# Side chains at the interface of a minibinder and a sulfur carrier

A phenylalanine on a strand offered a broad aromatic surface at the site we will look at, on the molybdopterin synthase sulfur carrier subunit of Synechococcus elongatus.

Here is the target: MTTTITLICFGGLAALSPEGQPMPLELDLPATAADLKVAIARACDLMPDSALAQLLQKSAIGSETRIYIDSDLIPASLSHLALLPPVSGG

And here is the starting design, a helical minibinder of 94 residues: SREAQLIQILKDNIEGTKNFIFRNFEKFGAPDSLYDAVDELLKEKGVIPQSKADKIADEFAKYGPSPAETKKVRDALKNIIRLLNYLKKLLRKQ

A model of the two together, with the target as the first chain:
């Protein structure tokens, strides 16, 4: 099912969106987080070996209530998702 | 829990983004008032407007960074505001 999701991109992934603002994307949900990252990379026209694509692949997906790792199923009921890239420990 | 993991990842991203901003402030000798402005963002209780990132970045620009270097800090400031607002939303649901 194709769903319009508002995607909030953090850290270096802010380059995916104009001016670093949350952006709407048409995504097929439900999907695993891994499949969703592939779909996001395709929608953003990322080169597969680019620094941005590599960073996206390593990122977690968050909703308002939980984190989704690659094997987790993301339900079609969600409207806002965050991309949370890894950062060096503080 | 997964919610606790998300909260911790957000806190880690906030700290990393703050450290990036402060390294840039140090590089250009920014005054304590800019560090204080960022620390005040961290303490704000309500939704933080994105215009505060522009205000701080415009002040930072006066201390010698290029437009590109200023943009990196501006984007990091906008990012930390979004992270803070996201964390506040999660904590209100608990």
């Amino acid at each position: 099912m194709t769903t319009t999701i508002t995607l909030i991109c953090f850290g270096g992934l802010a380059a995916l969106s104009p001016e670093g603002q949350p952006m709407p994307l048409e995504l097929d949900l439900p999907a695993t987080a891994a499949d969703l990252k592939v779909a996001i990379a395709r929608a953003c026209d990322l080169m597969p070996d680019s620094a941005l694509a590599q960073l996206l692949q390593k990122s977690a997906i968050g909703s308002e209530t939980r984190i989704y790792i690659d094997s987790d199923l993301i339900p079609a009921s969600l409207s806002h998702l965050a991309l949370l890239p890894p950062v060096s420990g503080g | 829990s997964r919610e606790a993991q998300l909260i911790q990842i957000l806190k880690d991203n906030i700290e990393g983004t703050k450290n990036f901003i402060f390294r840039n402030f140090e590089k250009f000798g920014a005054p304590d008032s800019l560090y204080d402005a960022v620390d005040e963002l961290l303490k704000e209780k309500g939704v933080i407007p994105q215009s505060k990132a522009d205000k701080i970045a415009d002040e930072f620009a006066k201390y010698g960074p290029s437009p590109a270097e200023t943009k990196k800090v501006r984007d990091a400031l906008k990012n930390i505001i979004r992270l803070l607002n996201y964390l506040k939303k999660l904590l209100r649901k608990q």

None of these binders was made or tested; every structure and binding effect is a prediction.

The binder's first helix lay against the target's Arg66, Ile67 and Leu84. Its fourth helix covered that phenylalanine, Phe10, and ran on to the target's acidic Glu64.

## Leucine 6 to serine, tyrosine 86 to arginine, leucine 90 to arginine

In the first helix, Leu6 rested on the target's Arg66 and Ile67. In the fourth, Tyr86 touched target Phe10, Ala82 and the Ser63 backbone, while Leu90 met Glu64 and Thr65. Replacing all three was predicted to impair binding. No reliable pose emerged, perhaps because both helices had lost nonpolar surface.

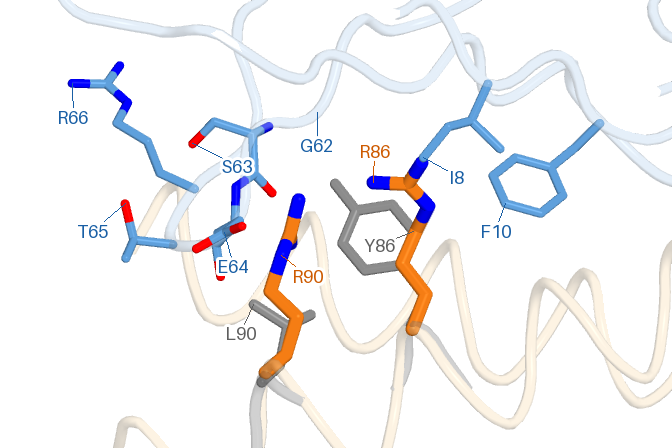
Tyrosine 86 and leucine 90 to arginine, overlaid on the earlier pose, with old side chains gray, new ones orange, and target residues including Phe10 and Glu64 blue. Throughout, dashed lines are the polar contacts of just the one model drawn; some don't hold up in repeat predictions, and the text doesn't count them.

## Arginine 82 to lysine

Arg82, in the binder's fourth helix, lay against the target's Phe10. Lysine came out ahead in the prediction and was carried forward. It kept that contact and added hydrogen bonds to the target backbone at Cys9 and Gly20. Since the charge was unchanged, the likely advantage was how its compact amino group fitted there.

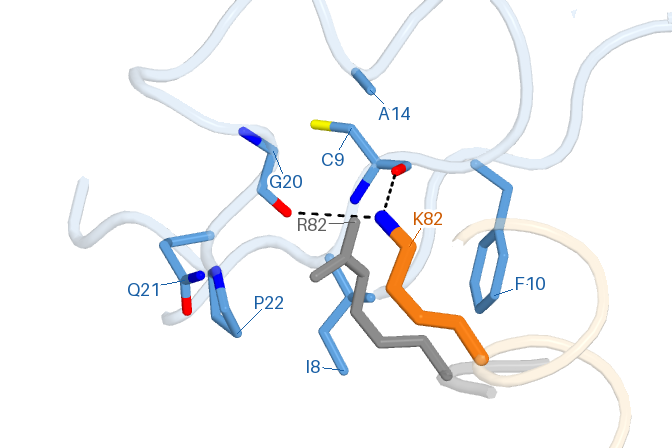
Arginine 82 to lysine, beside the target's Cys9, Phe10 and Gly20.

## Glutamine 5 to methionine, leucine 6 to isoleucine

Back in the first helix, Gln5 grazed the target's Ile67, and Leu6 touched Arg66 and Ile67. Predicted binding was essentially unchanged, so neither substitution stayed. Met5 reached target Ile69, while Ile6 kept only Ile67. Hydrogen bonds came and went elsewhere, and the gains and losses may have cancelled.

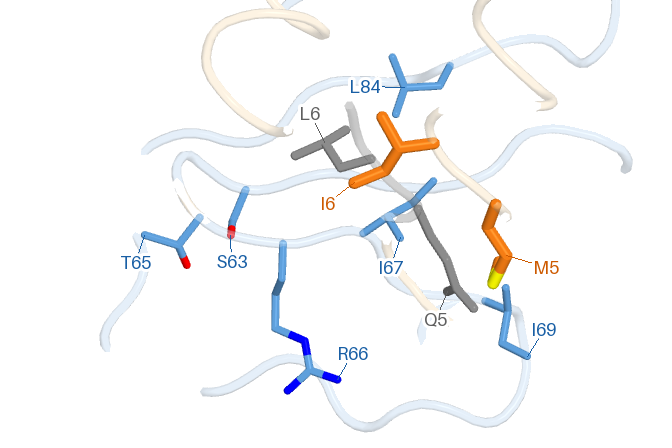
Glutamine 5 to methionine and leucine 6 to isoleucine, near target Arg66, Ile67 and Ile69.

## Aspartate 12 to tryptophan, leucine 90 to arginine

The binder's Asp12 sat against target Val87, and its Leu90 against target Glu64. This trial came out far behind in the prediction, without a dependable pose. You might expect arginine to suit a neighboring glutamate, but either larger side chain may have crowded the interface.

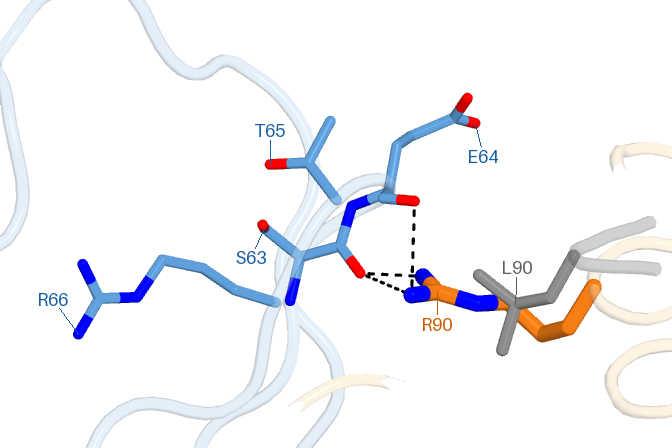
Leucine 90 to arginine, near target Glu64 and Thr65.

## Glutamate 3 to lysine, valine 47 to isoleucine, arginine 74 to lysine

The binder's Glu3 only brushed the target's Thr65 and Arg66. Its Val47, in a loop, and Arg74, in the fourth helix, had no lasting target contact. Together the substitutions were predicted to impair binding severely, and the pose became uncertain. Lys3 may have repelled target Arg66, though effects of the other two within the binder cannot be excluded.

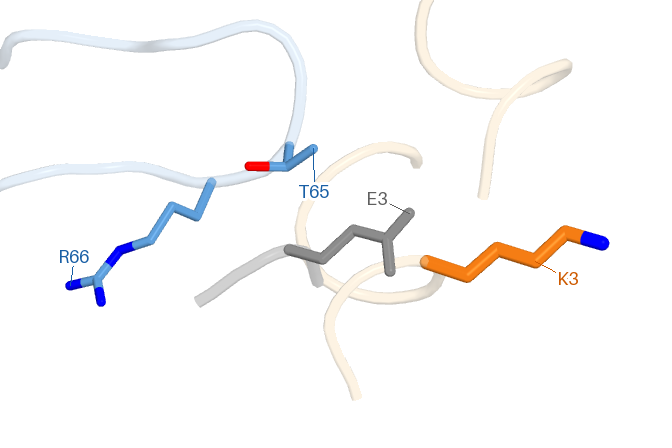
Glutamate 3 to lysine, overlaid on the earlier pose beside target Thr65 and Arg66.

## Lysine 82 to asparagine, leucine 90 to phenylalanine

The binder's Lys82 engaged target Cys9, Phe10 and Gly20, while its Leu90 leaned on Glu64. The prediction put this pair far behind the best design so far and could not place it convincingly. Asparagine may have been too short to fill the space, or the rigid phenylalanine ring too bulky.

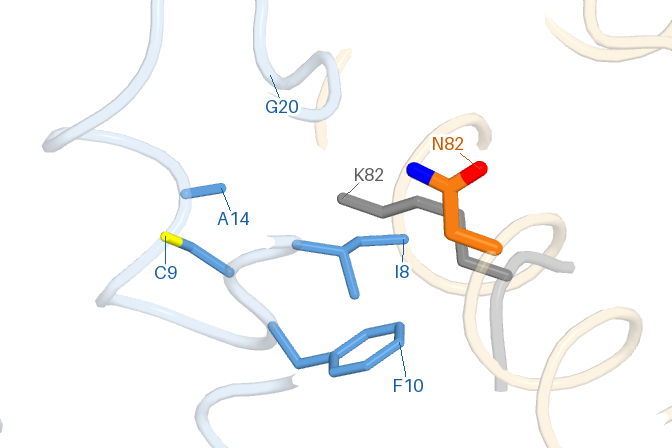
Lysine 82 to asparagine, with target Cys9, Phe10 and Gly20.

## Asparagine 79 to aspartate

Asn79, in the fourth helix, formed a hydrogen bond with the backbone of target Gly11. Aspartate was predicted to impair binding. The bond survived, and packing shifted elsewhere, so the contacts gave no clear explanation. Possibly a charged group was costlier to withdraw from water than a neutral amide.

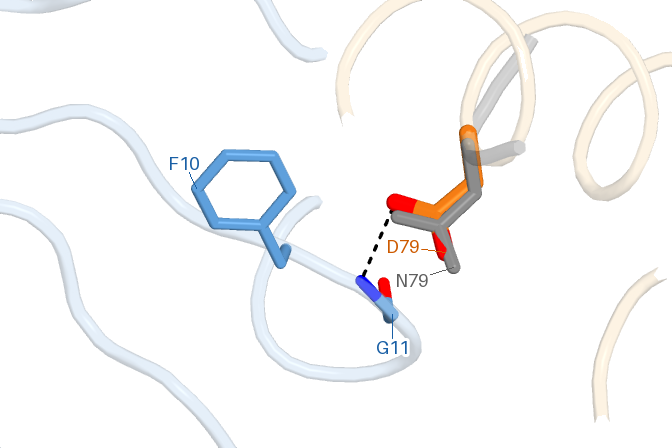
Asparagine 79 to aspartate, beside target Phe10 and Gly11.

## Glutamate 3 to tyrosine, lysine 82 to glutamate

The binder's Glu3 lay at the fringe of target Thr65 and Arg66; its Lys82 touched Phe10 and bonded to Cys9 and Gly20. This variant came out ahead in the prediction and became the best design so far.

Tyr3 settled onto target Thr65, and Glu82 lost the backbone bonds but lay against target Ile8 and Phe10. The binder's Leu10 and Arg23 also gained contacts, with target Leu84 and Gly89 respectively. We cannot credit either substitution alone, but lysine's bonds were apparently dispensable in this combination.

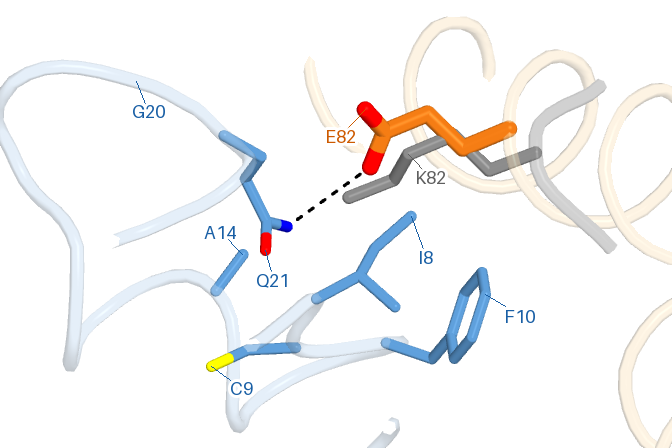
Lysine 82 to glutamate, near target Ile8, Cys9, Phe10 and Gly20.

## Phenylalanine 28 to tyrosine, tyrosine 86 to tryptophan

Phe28, in the first helix, made no consistent target contact, whereas the binder's Tyr86 covered target Ile8, Phe10 and Ala82. The prediction came out about level, and the pair was not kept. Tyr28 stayed off the interface. Trp86 touched target Phe10, Glu64, Ala82 and Leu84, suggesting that a larger aromatic ring could fit.

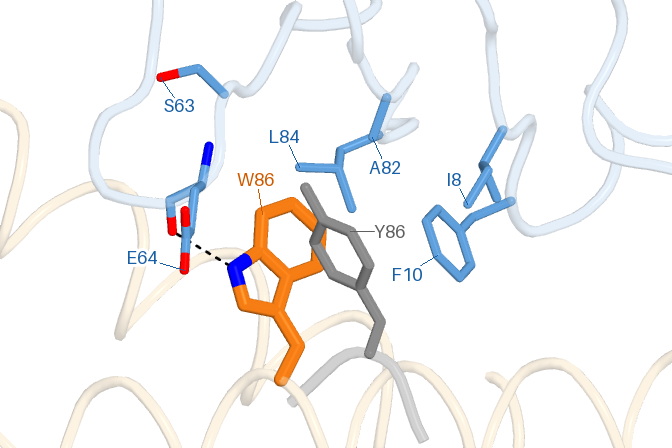
Tyrosine 86 to tryptophan, among target Phe10, Glu64, Ala82 and Leu84.

## Tyrosine 3 to glutamate, glutamate 82 to lysine, leucine 90 to valine

Here the binder's Tyr3 had been touching target Thr65, its Glu82 target Ile8 and Phe10, and its Leu90 target Glu64. The three substitutions were predicted to improve binding, and all were carried forward.

Lys82 regained its backbone bonds, Val90 still met Glu64, and the binder's Tyr86 gained packing and a backbone hydrogen bond with that same glutamate. Notice that only valine distinguished this design from the earlier one carrying just Lys82. The shorter side chain probably let the helix seat better.

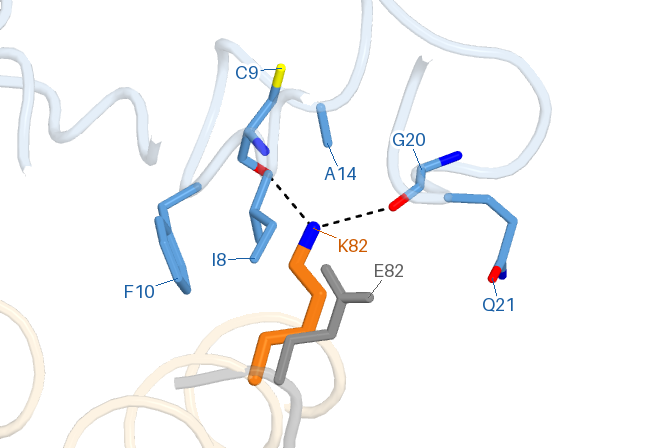
Glutamate 82 to lysine, near target Ile8, Cys9, Phe10 and Gly20.

## Glutamate 3 to arginine, leucine 83 to methionine

The binder's restored Glu3 skimmed target Thr65 and Arg66, and its Leu83 pressed on Phe10. This trial fell far behind in the prediction. Both new residues kept those contacts, and the binder's Lys89 lost packing against target Glu64, which hardly explained so large a drop. As with lysine, a positive charge at position 3 may have repelled Arg66, although methionine could also have contributed.

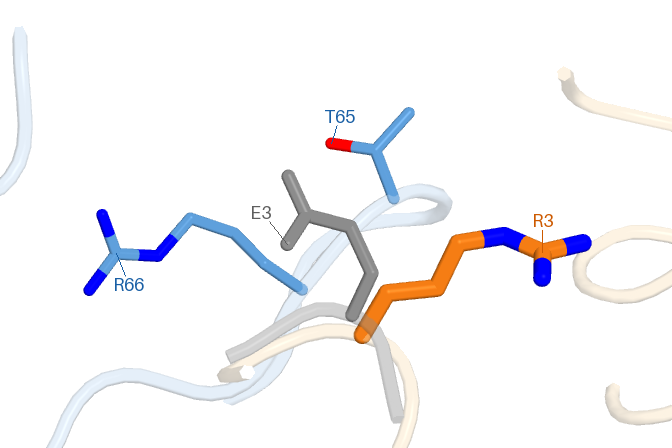
Glutamate 3 to arginine, beside target Thr65 and Arg66.

## Arginine 2 to glutamate, leucine 10 to lysine

Despite the like charge of target Arg66, the binder's Arg2 lay along it, Ile67 and Ile69, and formed a salt bridge with Asp72. Its Leu10 lightly touched target Leu84. The pair was predicted to impair binding greatly, and no trustworthy pose remained. Glutamate probably opposed Asp72, while lysine may have brought a charge onto nonpolar surface.

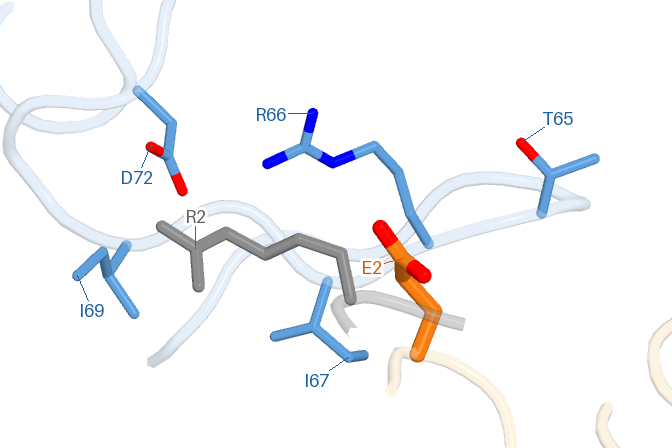
Arginine 2 to glutamate, with target Arg66, Ile67, Ile69 and Asp72.

## Lysine 93 to glutamate

At the end of the fourth helix, Lys93 rested on target Glu64 and Thr65, forming a salt bridge with the former. Reversing its charge came out behind in the prediction. Glu93 lost those contacts and placed one negative charge near another, the likely cause.

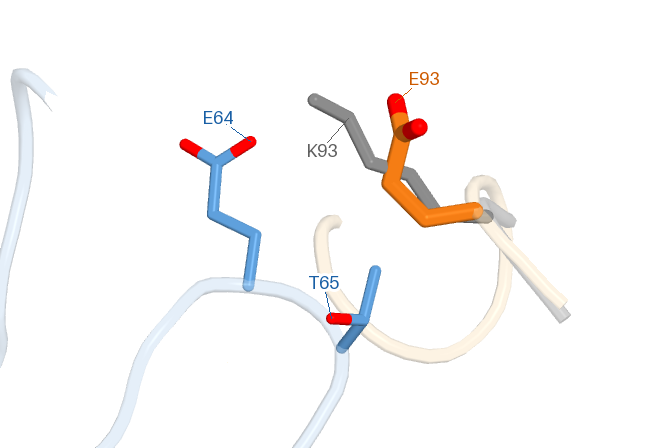
Lysine 93 to glutamate, beside target Glu64 and Thr65.

## Lysine 55 to aspartate, lysine 82 to arginine

Lys55, in the third helix, had no regular target partner; the binder's Lys82 engaged target Cys9, Phe10 and Gly20. These substitutions were predicted to impair binding. Asp55 stayed out of contact, while Arg82 kept Phe10 but lost the backbone bonds. That agreed with the earlier preference for lysine, though Asp55 may have played a part.

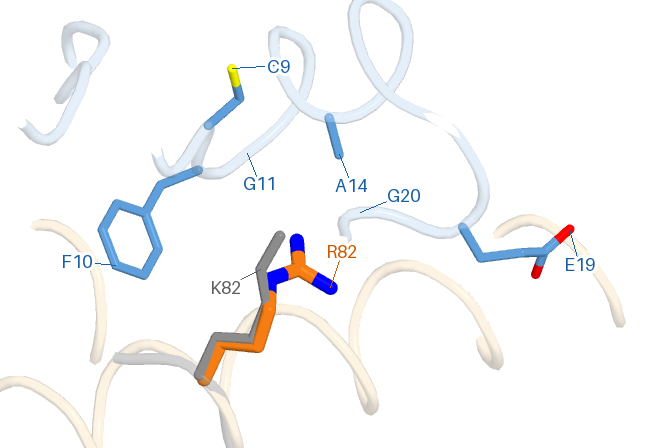
Lysine 82 to arginine, near target Cys9, Phe10, Glu19 and Gly20.

## Lysine 89 to tyrosine, valine 90 to histidine

Both binder residues touched target Glu64, and Lys89 formed a salt bridge with it. In the prediction, the variant finished far behind, with no settled pose. Tyrosine could not supply the positive charge, and histidine may have been too large for valine's place.

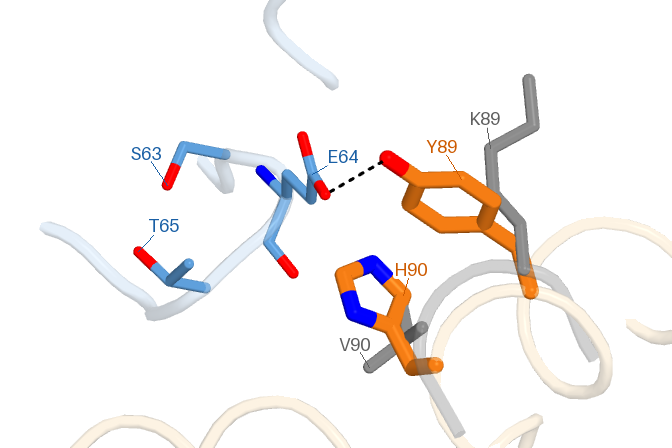
Lysine 89 to tyrosine and valine 90 to histidine, beside target Ser63, Glu64 and Thr65.

## Lysine 82 to arginine, lysine 89 to arginine

The binder's Lys82 bonded to target Cys9 and Gly20 beside Phe10, and its Lys89 paired with Glu64. Although both charges were preserved, the substitutions were predicted to impair binding sharply. Arg82 kept Phe10 and Gly20 but lost Cys9; Arg89 kept the salt bridge but lost its packing. Shape seemed to matter as well as charge, though these changes only partly explained the size of the drop.

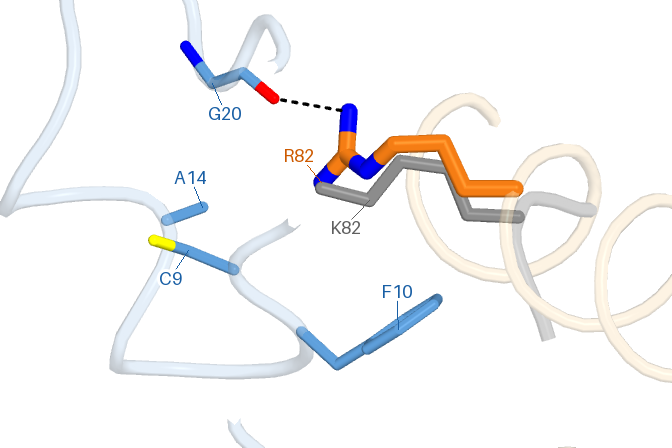
Lysine 82 to arginine, with target Cys9, Phe10, Ala14 and Gly20.

## Arginine 82 to lysine with leucine 90 to valine

The best design overall differed from the start by these two substitutions. It came out far ahead of the start in the prediction, with a confidently modelled interface.

Here is its sequence: SREAQLIQILKDNIEGTKNFIFRNFEKFGAPDSLYDAVDELLKEKGVIPQSKADKIADEFAKYGPSPAETKKVRDALKNIIKLLNYLKKVLRKQ

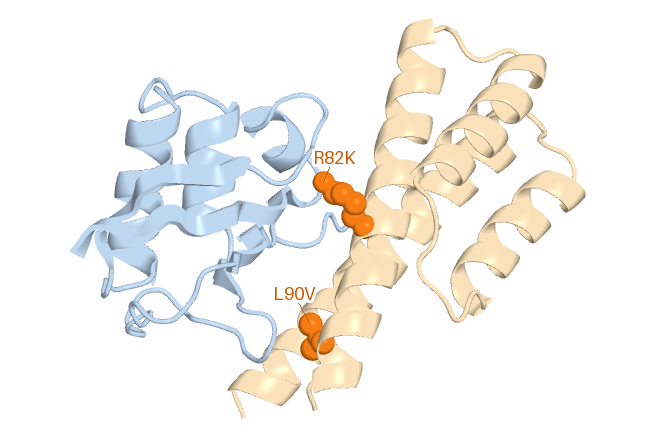
The whole final complex, with the target pale blue, the binder pale orange, and the binder's Lys82 and Val90 side chains as orange spheres.

So what did this target want? Around its Phe10, the predictions favored binders with leucine at 83 and an aromatic ring at 86. They preferred neutral asparagine to aspartate at 79, and lysine to arginine at 82, although glutamate also served there alongside Tyr3.

Around the target's Glu64, they favored lysines at 89 and 93 with a small valine at 90. In the first helix, the favored design kept Arg2 paired with target Asp72, and nonpolar Leu6 and Ile9 against target Ile67.

The predictions argued against acids at 79 and 93. They also disfavored variants with an acid at 2, a positive charge at 3, or arginine or a ring at 90, but those substitutions always came with others, so each is a less certain thing to avoid.